A binder for this site on CutA, a divalent-cation tolerance protein from Actinomycetota, faces a mixed chemical problem. Aromatic rings sit among acidic side chains and exposed backbone, so covering the oily surface also takes water away from polar groups that then need new partners.

Target sequence: MTDQPDICEVVITAPDEAWLLAFTRQLVERRLAACGHHASIRSIYTWQHSIEAHQETRVALHTRAEHVPAIIETTNNQHPYEVPCVIATPIIHANPEYAQWIIDSTNDPT

We start from a helical minibinder of 70 residues: QTAEERFLKKAAMLREYAKELVKKTKDKRVKKEAKLFLKALKAGDYAAVKSLLDYIVRKYFDLKRELAQQ

All structures and mutation effects here are inferred by computation, with nothing measured. Each round modifies the best design so far, which we call the working design, and only an improvement replaces it.

## Round 1: Positions 53, 54 and 55

Leu53Arg, Asp54Phe and Tyr55Val alter the binder's third helix. Leu53 rests on target Tyr81, and Tyr55 on target Trp47. Asp54 lies against target Tyr81 and Glu82 and hydrogen-bonds to the backbone of Glu82 and Val83.

This variant is predicted to bind worse. It has no reliable docked position, so we cannot apportion the blame.

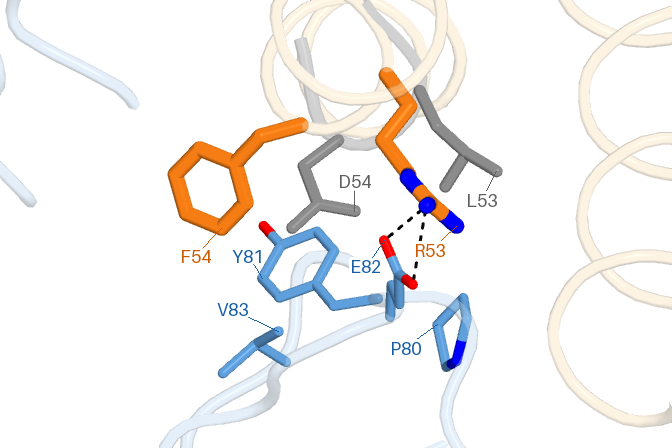
Asp54Phe and Leu53Arg, with old side chains gray, new ones orange, and target Pro80, Tyr81, Glu82 and Val83 blue. Each close-up shows one of several predicted models, with close polar atoms joined by dashes; the discussion ignores those that don't recur across predictions.

## Round 2: Position 54

Asp54Asn alone changes the residue bonded to the target backbone at Glu82 and Val83.

Once it is introduced, the design becomes a weaker predicted binder, and its placement is uncertain. Asparagine nearly matches aspartate in size, so the charged carboxylate probably matters as an acceptor for backbone NH groups.

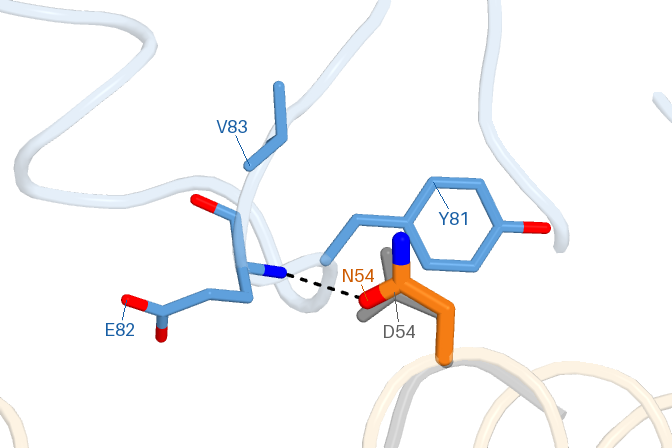
Asp54Asn beside target Tyr81, Glu82 and Val83.

## Round 3: Positions 54, 58 and 61

Asp54Asn now comes with Arg58Glu and Phe61Ile. Further along helix 3, Arg58 lies against target Tyr45, His54 and Tyr81, while Phe61 covers target Pro15 and Asp16.

The modelled hold on the target is far weaker, and no dependable arrangement emerges. The loss exceeds that from Asp54Asn alone, suggesting that at least one companion adds harm.

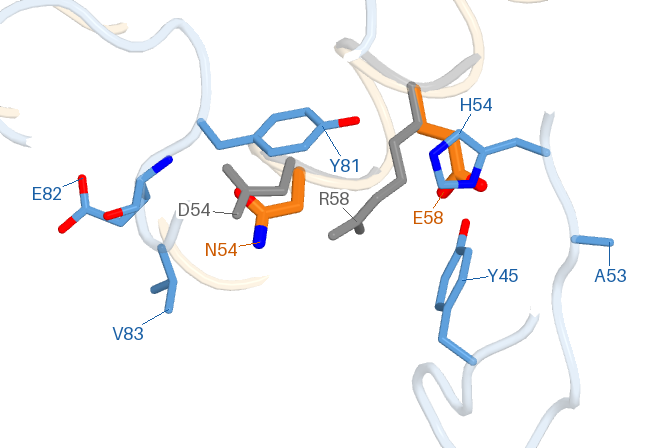
Asp54Asn and Arg58Glu, overlaid on the working design's pose, near target Tyr45, His54, Tyr81 and Glu82.

## Round 4: Positions 33 and 55

Glu33His in helix 2 and Tyr55Gln in helix 3 both replace residues touching target Trp47.

After these mutations, the binder shows a gain in predicted affinity, and both are carried forward. Each new residue still meets Trp47, and binder Gln55 also contacts and hydrogen-bonds to target Tyr45, which may explain the gain. Elsewhere, the salt bridge to target Glu82 passes from binder Lys50 to Lys10.

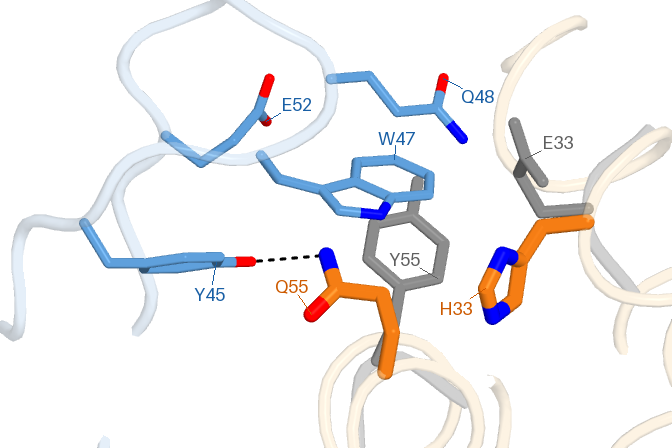
Tyr55Gln and Glu33His with target Tyr45, Trp47, Gln48 and Glu52.

## Round 5: Positions 7, 10 and 29

The mutations are Phe7Arg, Lys10Arg and Arg29Lys. In helix 1, Phe7 touches target Glu82, while Lys10 pairs with that acid and bonds to the target's His79 backbone. In helix 2, Arg29 contacts target Trp47 and pairs with Glu52.

The variant is expected to fall far short of the working design in binding. Arg10 adds backbone hydrogen bonds, but Arg7 finds no lasting partner and Lys29 lacks the Glu52 salt bridge. Those losses may outweigh the additions.

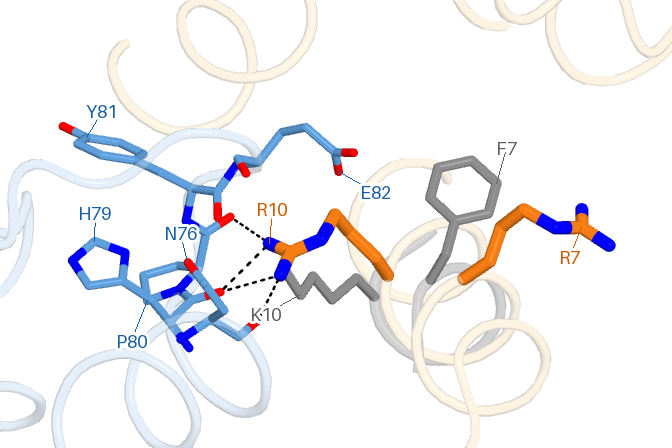
Lys10Arg and Phe7Arg near target Asn76, His79, Pro80, Tyr81 and Glu82.

## Round 6: Position 14

Leu14Ala shortens a helix 1 residue that makes no consistent contact with the target.

The computed effect on binding is favorable, and Ala14 stays. It makes no regular contact either, but binder Arg6 and Lys10 gain hydrogen bonds to the target's Asn76 backbone, while Lys10 loses its salt bridge. The smaller side chain may let helix 1 settle differently.

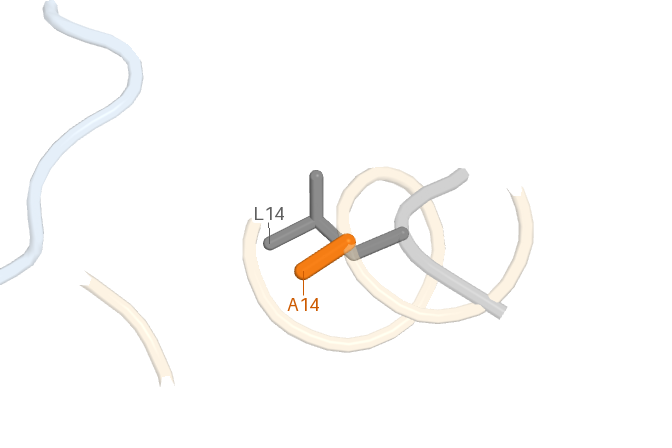
Leu14Ala, with no target residue near enough to draw.

## Round 7: Position 58

Arg58Trp replaces the binder side chain lying against target Tyr45, His54 and Tyr81.

The prediction for this variant is poorer binding. Tryptophan touches the same residues, but hydrogen bonds disappear between binder Ser51 and target Trp47, and between binder Gln55 and target Tyr45. The rigid ring may nudge helix 3 out of position.

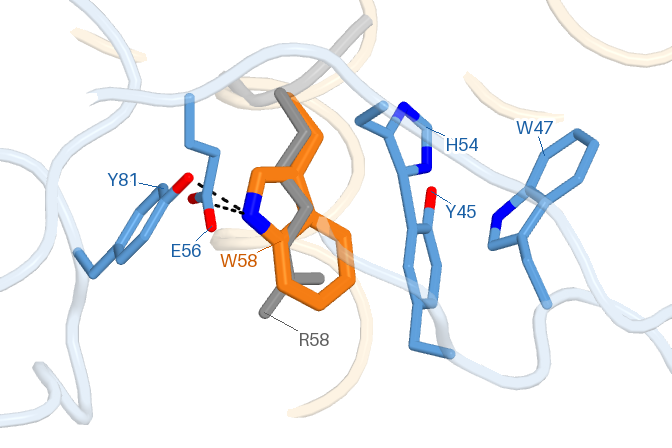
Arg58Trp among target Tyr45, Trp47, His54, Glu56 and Tyr81.

## Round 8: Positions 7 and 61

Phe7Leu and Phe61Tyr change the binder rings that rest, respectively, on target Glu82 and on target Pro15 and Asp16.

With both introduced, predicted binding is neither appreciably tighter nor weaker, and the pair is set aside. Both replacements keep their partners, suggesting some latitude at these positions, although hydrogen bonds are lost elsewhere.

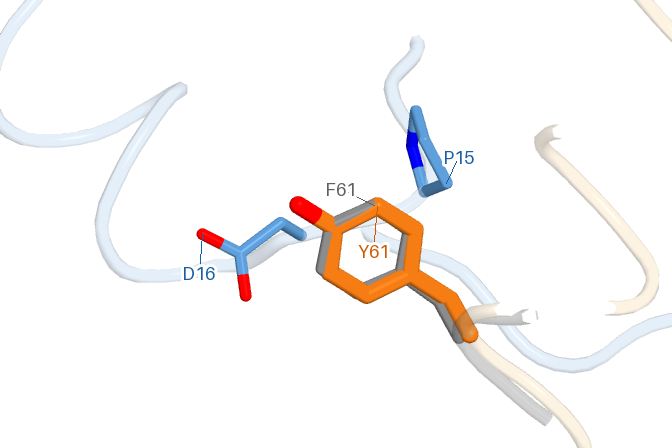
Phe61Tyr beside target Pro15 and Asp16.

## Round 9: Positions 50 and 61

Lys50Tyr and Phe61Ser both fall in helix 3. Lys50 currently forms a salt bridge with target Glu82, and Phe61 covers target Pro15 and Asp16.

The binder's computed hold is weaker. Tyr50 touches Glu82 without pairing charges, while Ser61 bonds to the Pro15 backbone but no longer reaches Asp16. Either the lost charge or the lost ring could be responsible.

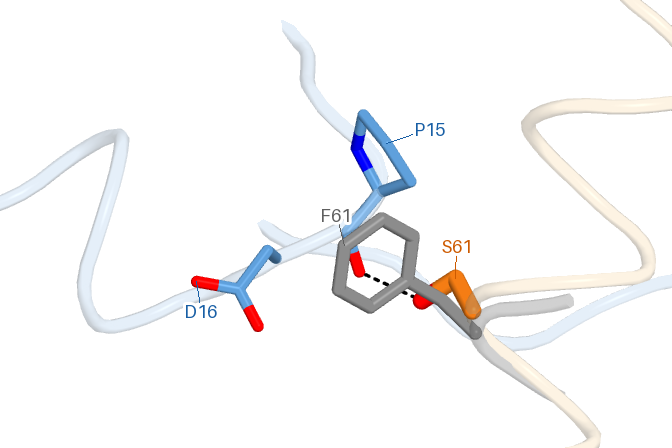
Phe61Ser beside target Pro15 and Asp16.

## Round 10: Positions 33, 57 and 58

His33Phe, Val57Gln and Arg58Gly all involve aromatic partners. Binder His33 touches target Trp47, Val57 touches target Pro15 and Tyr81, and Arg58 touches target Tyr45, His54 and Tyr81.

The binder shows a large loss in predicted affinity and cannot be placed with confidence. Glycine removes a side chain and tends to destabilize helices, a plausible cause that this combination does not isolate.

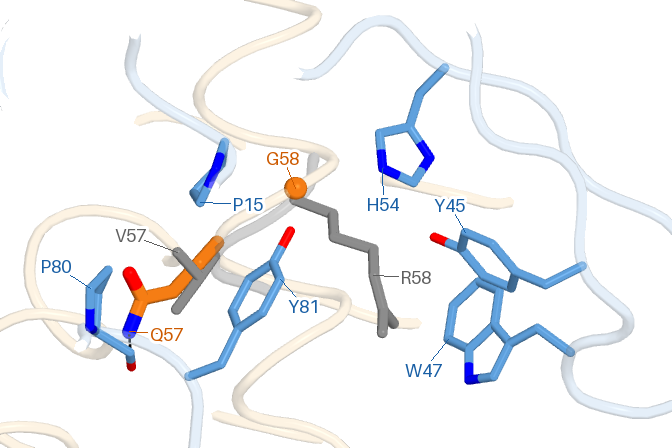
Val57Gln and Arg58Gly near target Pro15, Tyr45, His54 and Tyr81.

## Round 11: Positions 59 and 65

Lys59Ile and Arg65Ser sit late in helix 3. Lys59 pairs with target Glu52 and bonds to the Ala53 backbone, while Arg65 bonds to the target backbone at Pro15 and Gln55.

Binding is expected to fall short of the working design's. Ile59 meets target Trp47 instead, and Ser65 has no persistent partner. The new nonpolar contact apparently does not repay the missing polar ones.

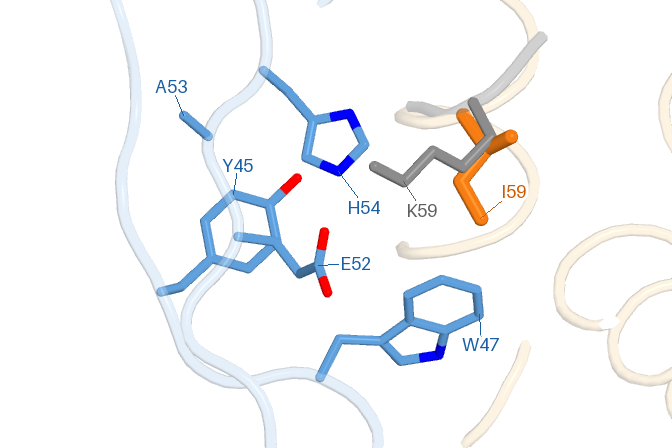
Lys59Ile with target Trp47, Glu52 and Ala53.

## Round 12: Position 59

Lys59Arg exchanges the binder's partner for target Glu52 and the Ala53 backbone.

The modelled effect on binding is roughly neutral, so lysine stays. Arginine keeps both interactions and adds a hydrogen bond to target Tyr45, but binder Asp62 loses its contacts with target His54 and Gln55. These changes may cancel.

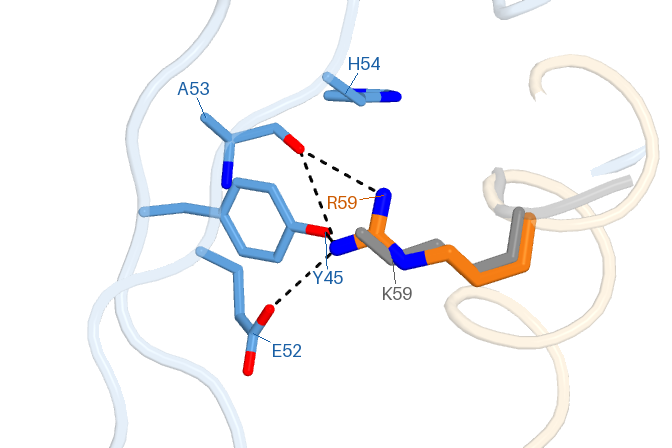
Lys59Arg with target Tyr45, Glu52, Ala53 and His54.

## Round 13: Positions 1, 54 and 61

Gln1His, Asp54Lys and Phe61Pro come together. At the binder's tip, Gln1 only grazes target Asn77. Asp54 bonds to the target backbone at Glu82 and Val83, and Phe61 covers target Pro15 and Asp16.

This variant is predicted to bind far worse, with no trustworthy bound geometry. Lysine's side chain cannot accept hydrogen bonds, and proline disrupts helices, so both are suspects.

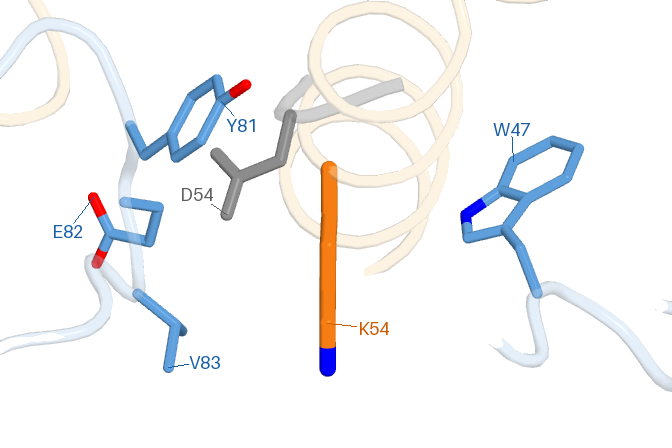
Asp54Lys, overlaid on the working design's pose, near target Trp47, Tyr81, Glu82 and Val83.

## Round 14: Positions 7, 59 and 62

Phe7Leu and Lys59Arg return alongside Asp62Val. Binder Phe7 meets target Glu82, and Lys59 meets target Glu52 and Ala53. Asp62, in helix 3, touches target His54 and bonds to the target's Gln55 backbone.

The design becomes a tighter predicted binder, and all three mutations are kept. Leu7 stays on Glu82, Arg59 pairs with Glu52 and touches target Trp47, and Val62 rests on His54. Binder Arg29 and Val30 also regain Trp47. The first two mutations appeared earlier in neutral variants, which hints at Val62, but the combination may be what matters.

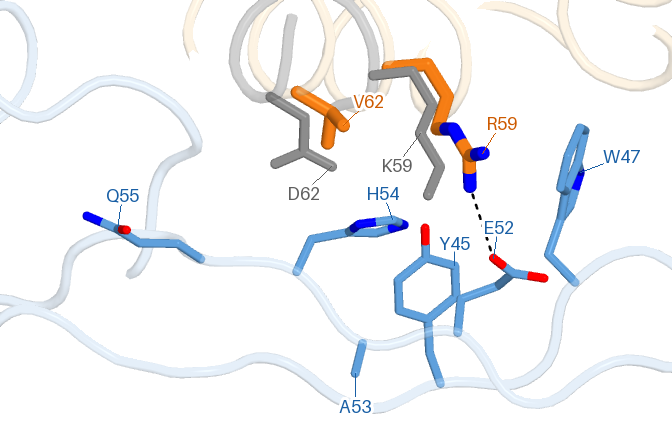
Lys59Arg and Asp62Val with target Trp47, Glu52, His54 and Gln55.

## Round 15: Positions 6, 7 and 59

Arg6Leu accompanies two reversions, Leu7Phe and Arg59Lys. In helix 1, Arg6 touches target Asn76 and hydrogen-bonds to Asn77, and Leu7 meets target Glu82. Arg59 contacts target Trp47 and Glu52.

The predicted hold is weaker. Leu6 touches Asn77 without a hydrogen bond, and Phe7 only brushes Glu82. Lys59 keeps both partners and adds a bond to target His54, but binder Gln55 leaves target Tyr45. The lost hydrogen bonds may be the cost, though no single mutation can be blamed.

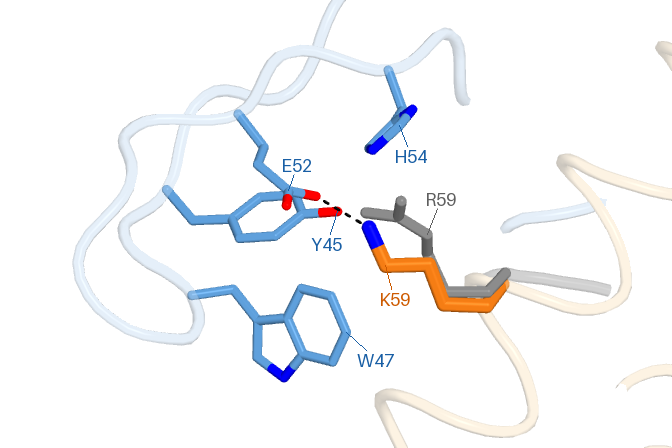
Arg59Lys with target Tyr45, Trp47, Glu52 and His54.

## Round 16: Position 55

Gln55Tyr restores the binder's original residue where glutamine touches target Trp47 and hydrogen-bonds to Tyr45.

After this reversion, the binder shows a loss in computed affinity. Tyr55 keeps Trp47 but misses Tyr45. This single mutation supports a contribution from glutamine in round 4, probably through that hydrogen bond.

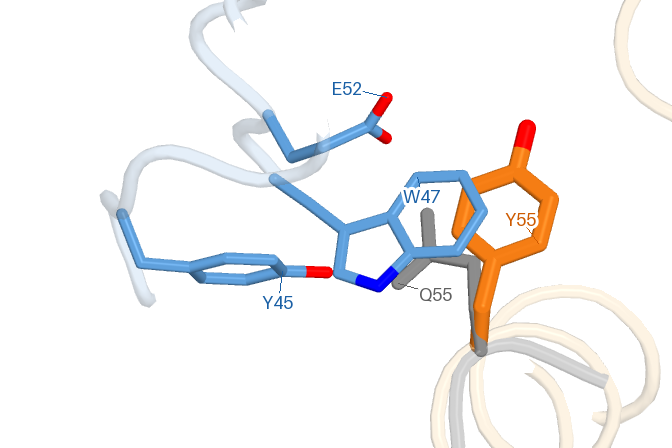
Gln55Tyr near target Tyr45, Trp47 and Glu52.

## Round 17: Positions 7 and 58

Leu7Glu changes the binder residue against target Glu82. Arg58Ala shortens one that now touches target Tyr45 and Tyr81 and hydrogen-bonds to the latter.

The variant is expected to trail the working design in binding. Glu7 puts a negative charge beside Glu82, and Ala58 reaches only Tyr81. Repulsion and reduced packing may both contribute.

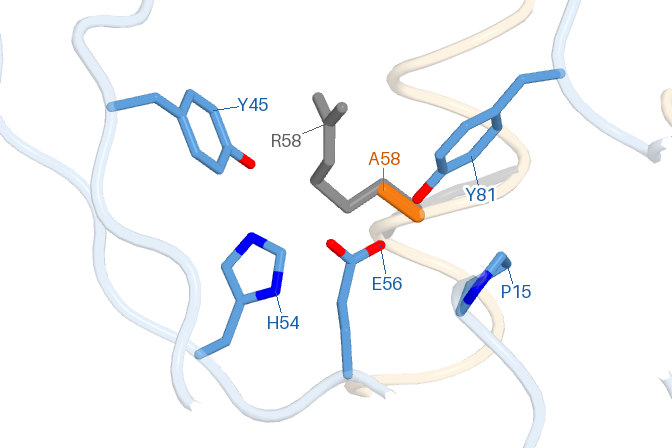
Arg58Ala among target Pro15, Tyr45, His54, Glu56 and Tyr81.

## Round 18: Positions 53, 58 and 65

Leu53Ile, Arg58Lys and Arg65Gln run along helix 3. Leu53 touches target Tyr81, Arg58 meets target Tyr45 and Tyr81, and Arg65 bonds to the target backbone at Pro15 and Gln55.

The predicted effect is about neutral, so none is kept. Ile53 and Gln65 make only glancing contacts, while Lys58 retains both tyrosines and adds a salt bridge to target Glu56, which may compensate.

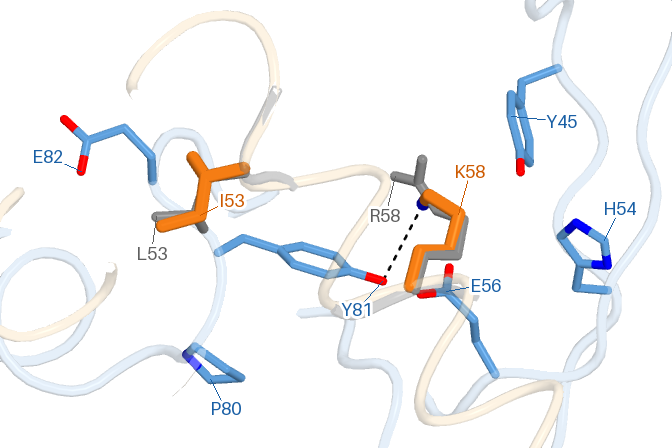
Arg58Lys and Leu53Ile with target Tyr45, Glu56, Tyr81 and Glu82.

## What this target wants

The best design carries Phe7Leu, Leu14Ala, Glu33His, Tyr55Gln, Lys59Arg and Asp62Val. It is predicted to bind far better than the start, with a confidently modelled interface.

Final sequence: QTAEERLLKKAAMAREYAKELVKKTKDKRVKKHAKLFLKALKAGDYAAVKSLLDQIVRRYFVLKRELAQQ

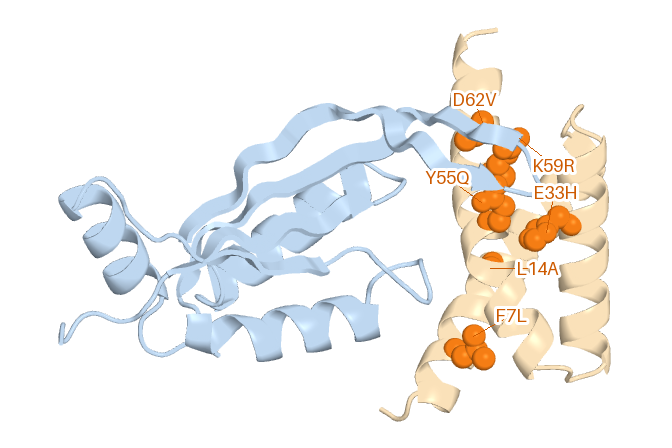
The final complex, with the target pale blue, the binder pale orange and the mutated side chains as orange spheres.

Helix 3 carries most of the interface. The predictions favor aspartate at binder position 54, facing the target backbone at Glu82 and Val83, and glutamine at 55, bonded to target Tyr45. Position 58 appears to suit a long, flexible, positive side chain against the target's tyrosines.

Other preferences rest mainly on combined mutations. Binder Leu53, Val57 and Val62 supply nonpolar packing, and an aromatic ring at 61 covers target Pro15. Positive residues at binder positions 29 and 59 pair with target Glu52 and join binder Val30 and His33 around target Trp47. The binder's Arg6, Lys10 and Arg65 add hydrogen bonds. In helix 1, the predictions favor a nonpolar residue at 7 and, away from the interface, alanine over leucine at 14.

They argue against replacing binder Asp54, even with asparagine, and against tryptophan at 58. With less certainty, they also discourage a charge at 7, a tiny or acidic residue at 58, and glycine or proline within helix 3.